Engineer: The target is a transcriptional repressor from the Terrabacteria group, possibly one domain of it: MLTGVSTATEASWTDHALRTLAGAGHRGSRPRTEVLEAVASLGCAMTAREIAELLRERGSTVGLASIYRALDLLDRLGLVHRMDVGEGVARYEPAYPSGEHHHHIVCDSCGDVVPFEDEALERAIDRLSKRVDFAIAAHDVTLHGECPVCRAAA

The starting minibinder is: GKLTEKDLEEIKAAIIEELRKNKLEAKDFIKLLEGLAAFLKAHGLDASERAEEGIEKIKKADDRKEAVRAFARYLFYMLRFAMLMIRERRRRQ

Here is the predicted structure of the unmutated complex.
Amino acid sequence: MLTGVSTATEASWTDHALRTLAGAGHRGSRPRTEVLEAVASLGCAMTAREIAELLRERGSTVGLASIYRALDLLDRLGLVHRMDVGEGVARYEPAYPSGEHHHHIVCDSCGDVVPFEDEALERAIDRLSKRVDFAIAAHDVTLHGECPVCRAAA
Amino acid sequence: GKLTEKDLEEIKAAIIEELRKNKLEAKDFIKLLEGLAAFLKAHGLDASERAEEGIEKIKKADDRKEAVRAFARYLFYMLRFAMLMIRERRRRQ
Repeated sequence: MLTGVSTATEASWTDHALRTLAGAGHRGSRPRTEVLEAVASLGCAMTAREIAELLRERGSTVGLASIYRALDLLDRLGLVHRMDVGEGVARYEPAYPSGEHHHHIVCDSCGDVVPFEDEALERAIDRLSKRVDFAIAAHDVTLHGECPVCRAAA
Repeated sequence: GKLTEKDLEEIKAAIIEELRKNKLEAKDFIKLLEGLAAFLKAHGLDASERAEEGIEKIKKADDRKEAVRAFARYLFYMLRFAMLMIRERRRRQ
């Protein structure tokens, strides 16, 4: 079962992201700060277009090019997870320092995306990591299928 | 009352039920996107651009399979836009 990100976790990630940016030599800018806050604010992974629409709803004048530049920087610094969902479109969500994350199910027909977490899956991956001759640093699971709308419309 | 995420799930479920009962065609998909756009707009959520994009792709589809793909994709985009705006309204309050 997946839950939204709490306000305390959002604030903690935002502080972490600002510190990481500063440590990498990136001083604050209004466009970057607005994108950073938007990314963490609604508890789901968003596209750049969705971020732009959200910022417009908040009264921002930040342009799409600035949004892409901010997201690219956040991605390079490991502050967001970038997920390609087809058609050249990516979704972005915070990469929490606690390691909290979820996996995704993608509809290959329409691009619908459903996040999920599963304790048994995590335990299975952990057991596997103890059996392989690799130091496992991370994992991401994406399941591919067809959503109820596409199945029903066929 | 105010539009909720539960309302969006109910709308999606109703559309799925309609799709299961009938083998809809491109003209029906267009009507569904138009209807959803009008419904959302009545609740202050203007998804007209997404609906227009979806309708254009459905009209240009080479076969039914492409029309289905376009319909499902733009239905998802419209419902997601609505969900994000509902969450933003809640955050502000």

Where do they meet?

Analyst: Binder helix 4 runs from the target's V149 and A153, past C110 and D112, to L42, L54 and R58. Helix 1 also touches V149, and helix 3 faces target R49 and E53. All structures and binding effects here are computed, and none is measured.

Engineer: True or false: the replacements R50A and R87M would cost the binder some predicted binding.

Analyst: False; predicted binding is retained. In helix 3, A50 gives up a salt bridge to target E53 but escapes the like charge of target R49. In helix 4, M87 still touches target L42, without the backbone hydrogen bond. We keep the starting design.

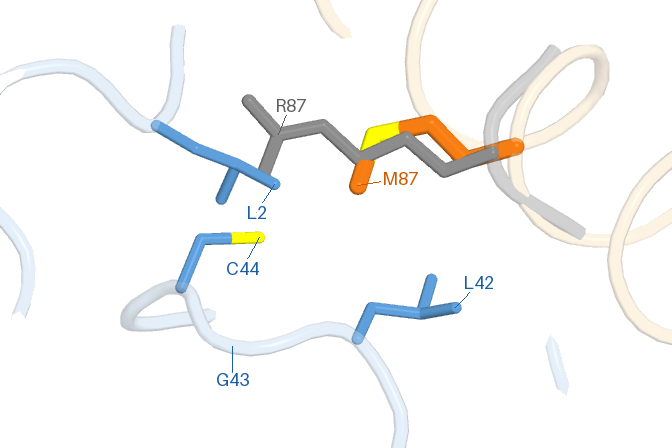
R87M beside target L42 and G43, with the old side chain gray, the new orange and target residues blue. Throughout, dashed lines are the polar contacts of just the one model drawn; only those that persist from model to model count as bonds in the text.

Engineer: How does R50Y affect the thermodynamic favourability of binding?

Analyst: It is predicted to go up. Tyrosine lies against target R49 and E53 and hydrogen-bonds to the latter, so it may help by keeping a polar contact without repelling R49. This becomes the working design.

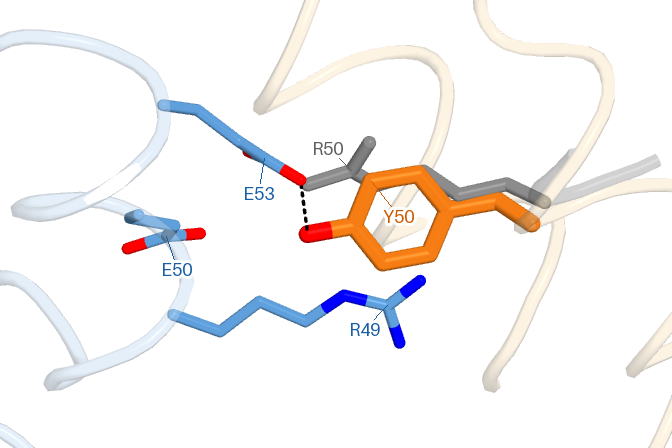
R50Y with target R49, E50 and E53.

Engineer: What's the likely effect of E53M with R73H?

Analyst: Likely a large loss in predicted binding. Binder position 53, in helix 3, loses its salt bridge to target R49. In helix 4, H73 keeps the hydrogen bond to target C110's backbone but no longer packs against C110 or E87. Either replacement could be responsible, and neither is kept.

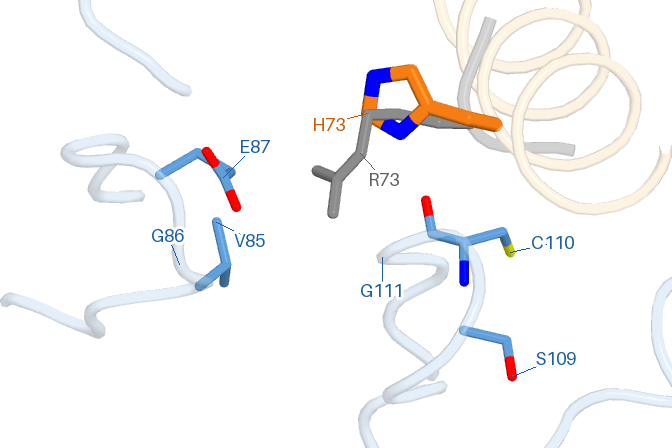
R73H near target E87 and C110.

Engineer: Relative to the working design, would R73A with R80A be expected to raise or lower binding?

Analyst: Lower it, most likely. These helix 4 alanines hardly reach the target. Gone are the backbone hydrogen bonds to target C110 and A45, and binder R80's salt bridge to target E50, probably because both sites need long polar side chains. We discard the pair.

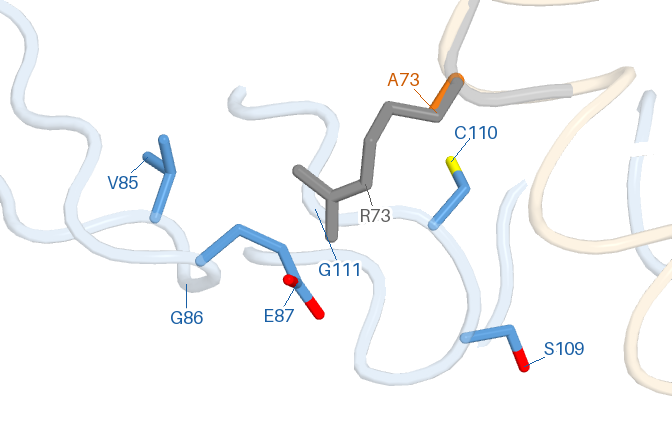
R73A near target E87, S109 and C110.

Engineer: Would F71Y be a gain or a loss for binding?

Analyst: Neither one, by prediction. Both rings only graze target V149 from helix 4, and the added hydroxyl finds no partner on the target. F71 stays.

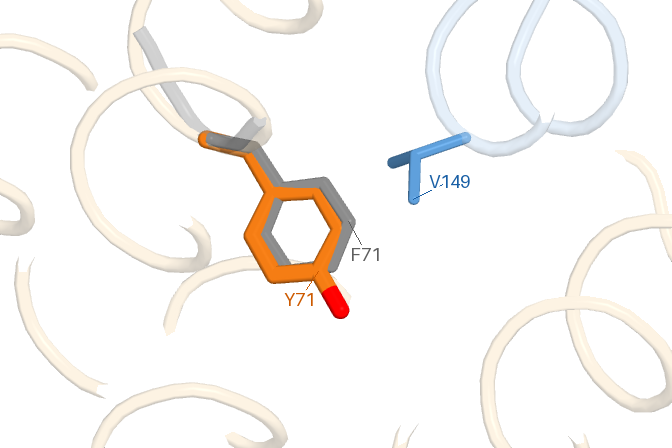
F71Y beside target V149.

Engineer: True or false: F76H with Y77A would weaken predicted binding.

Analyst: False; the design gains predicted binding. In helix 4, F76 rests against target R91 and D112, whereas H76 hydrogen-bonds to D112 and touches V149. A polar ring plausibly suits that carboxylate better. Binder Y77 only brushes target V89, and alanine makes no lasting contact. The pair shares the credit and enters the working design.

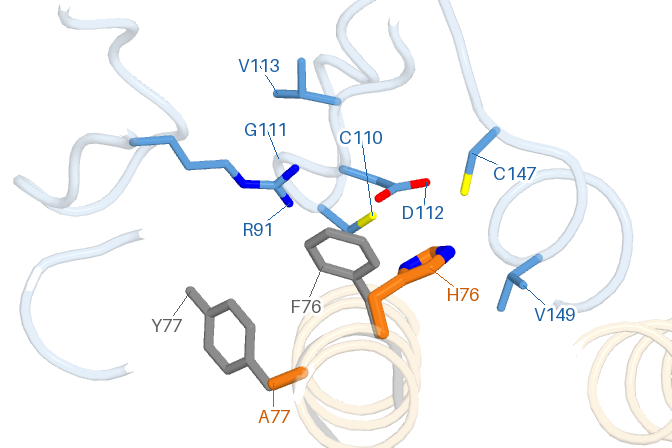
F76H and Y77A, with target R91, D112 and V149.

Engineer: What do K41L and Y50R do to the favourability of binding?

Analyst: It is essentially unaffected in the predictions. Binder position 41, in helix 2, has no steady target contact either way. R50 recovers its salt bridge to target E53, along with the like charge near R49. Tyrosine's earlier advantage doesn't show here, and the contacts don't say why. The working design stands.

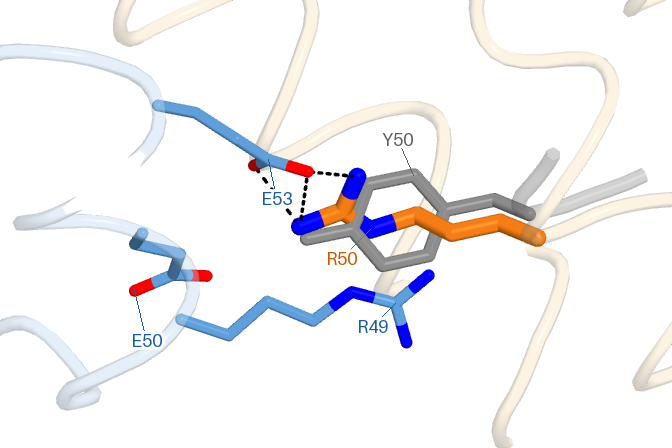
Y50R with target R49 and E53.

Engineer: What should we expect from R92T?

Analyst: Likely no real change in computed binding. Threonine loses the salt bridge and backbone hydrogen bond to target E57, so these contacts at the tip of helix 4 appear dispensable. We leave R92 in place.

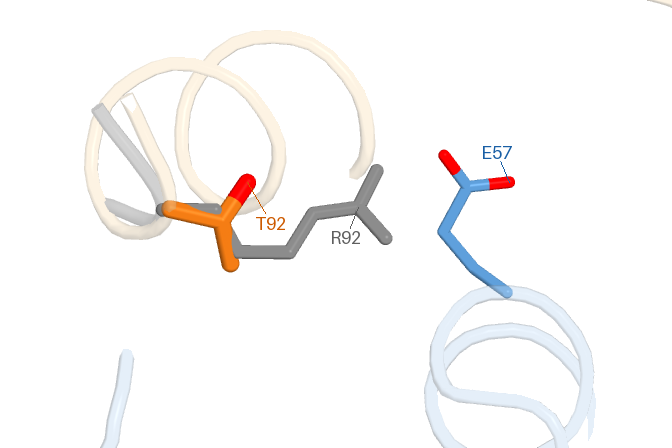
R92T beside target E57.

Engineer: Would E88R be expected to raise or lower binding?

Analyst: Lower it sharply, most likely. This helix 4 position still lies against target L54 and R58, but its salt bridge with R58 turns into two neighbouring positive charges. That repulsion is a plausible cause, and E88 stays.

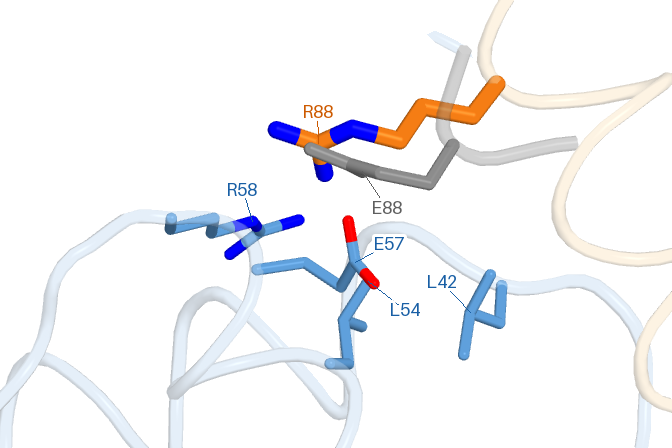
E88R with target L54, E57 and R58.

Engineer: Would E88R together with I16V be a gain or a loss?

Analyst: A large predicted loss. In helix 1, V16 keeps contact with target V149 and adds P148. Binder R88 now pairs with target E57 but remains close to R58, while binder R89 and R92 lose their bridges to E57. Neither replacement carries forward.

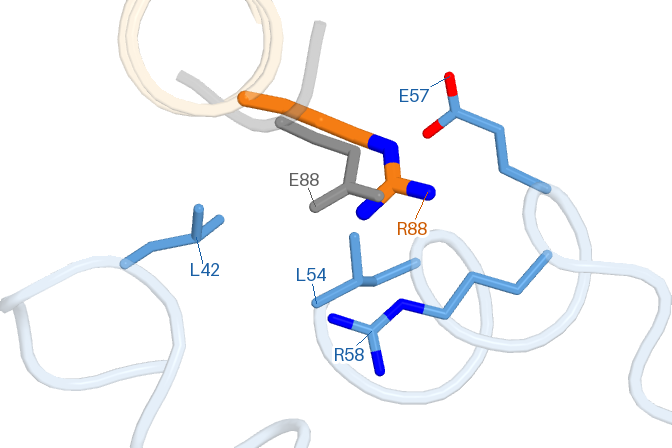
E88R in the design with I16V, near target E57 and R58.

Engineer: True or false: F81Y would cost some predicted binding.

Analyst: False; binding is expected to hold. Either ring lies against target E53 from helix 4, and the hydroxyl adds no hydrogen bond to the target. We keep F81.

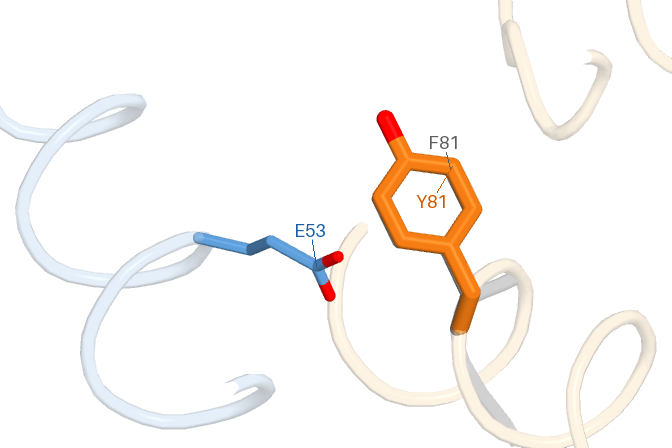
F81Y beside target E53.

Engineer: How does the favourability of binding respond to L19N with R87T?

Analyst: It goes down in the predictions. In helix 1, polar asparagine gives up leucine's nonpolar packing against target A152 and A153. Threonine at binder position 87 scarcely reaches target L42 and loses the backbone hydrogen bond. Thinner packing at both ends may explain it, and we drop both.

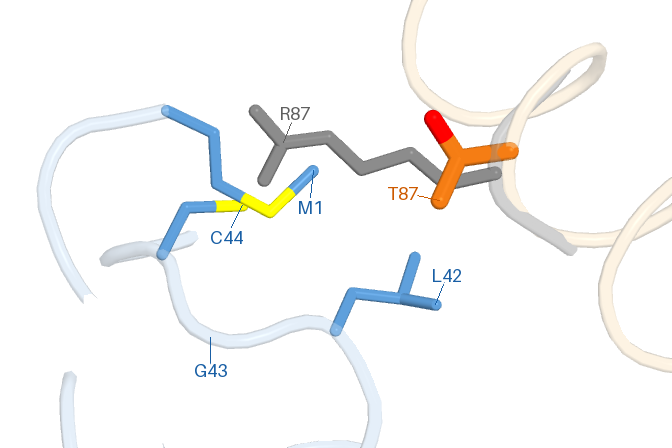
R87T near target L42 and G43.

Engineer: What's the likely effect of R20Y with R92S?

Analyst: Likely no real change. In helix 1, tyrosine takes over arginine's contact with target A152. Serine lets go of target E57, again suggesting that binder R92 contributes little. The working design stays as it is.

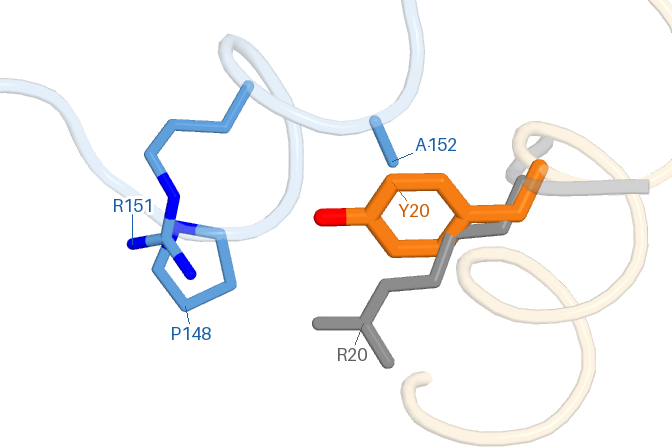
R20Y near target P148, R151 and A152.

Engineer: Against the working design, would M85R with E88R be predicted to raise or lower binding?

Analyst: Neither; it is expected to leave binding unchanged. In helix 4, R85 trades methionine's packing against target L54 and E57 for salt bridges to target E53 and E57. Binder R88 also pairs with E57 and no longer crowds R58. M85R thus seems to offset E88R, but with no net gain we keep neither.

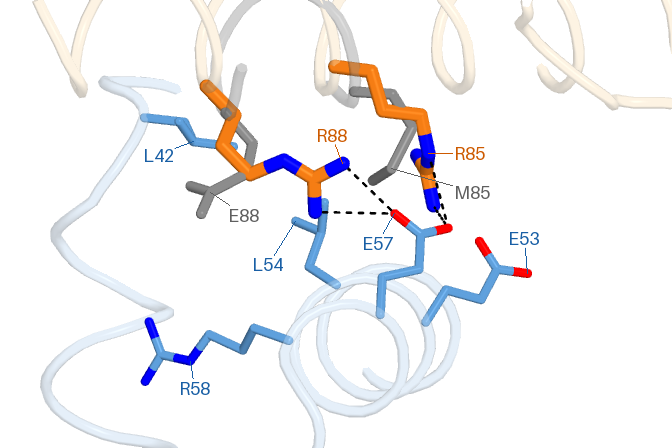
M85R and E88R with target E53, L54, E57 and R58.

Engineer: Would F71W with L84Q be a gain or a loss?

Analyst: A predicted loss. W71 touches target V149, as F71 now does. In helix 4, Q84 adds hydrogen bonds to the backbone of target S41 and G43 but puts an amide against nonpolar L42, M46 and L54. Burying that amide may be costly, though the bulkier tryptophan could also be responsible. Both are set aside.

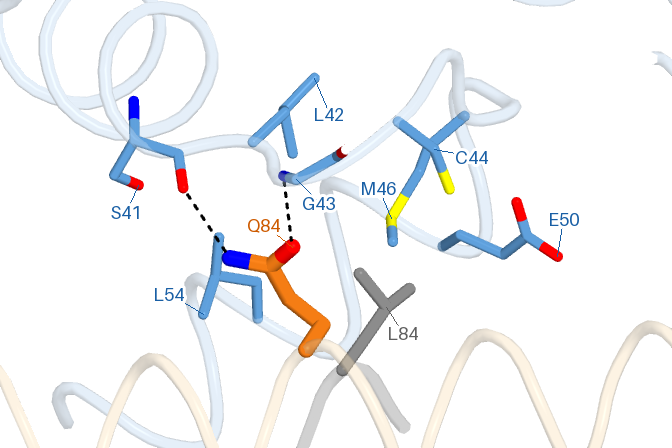
L84Q among target S41, L42, G43, M46 and L54.

Engineer: True or false: A72W would reduce modelled binding.

Analyst: True, binding is predicted to fall. In helix 4, alanine fits against target C110 and V149. Tryptophan leaves C110 and reaches target A153, while binder L19 and R20 lose their contacts with that target helix. The large ring probably pushes helix 1 away, so A72 stays.

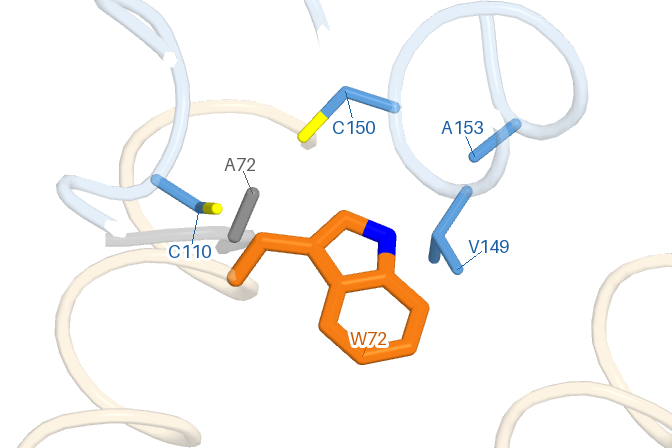
A72W with target C110, V149 and A153.

Engineer: Which design is best overall, and what does this target want?

Analyst: The one carrying R50Y, F76H and Y77A, predicted to bind far better than the start: GKLTEKDLEEIKAAIIEELRKNKLEAKDFIKLLEGLAAFLKAHGLDASEYAEEGIEKIKKADDRKEAVRAFARYLHAMLRFAMLMIRERRRRQ

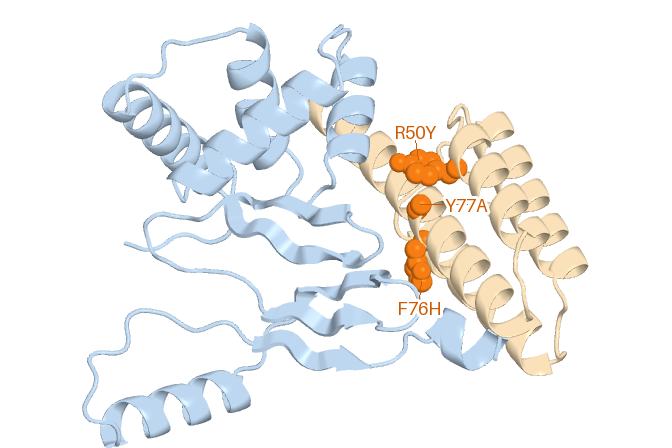
The final complex, with the target pale blue, the binder pale orange and side chains that differ from the start as orange spheres.

Analyst: The predictions favor small A72 against target C110 and V149, and acidic E88 opposite target R58. They lean toward Y50 beside target R49 and E53, although arginine matches it in one later design.

From paired replacements, they more tentatively favor polar H76 at target D112, with A77 alongside, and nonpolar L19 and L84 against the target's hydrophobic patches. The same goes for binder E53 opposite target R49, and long R73 and R80 reaching the target backbone. Binder positions 20, 81 and 92 tolerate the changes tried.

The things to avoid are bulk at binder position 72, an uncompensated positive charge at 88, and stripping the charged side chains from 53, 73 and 80.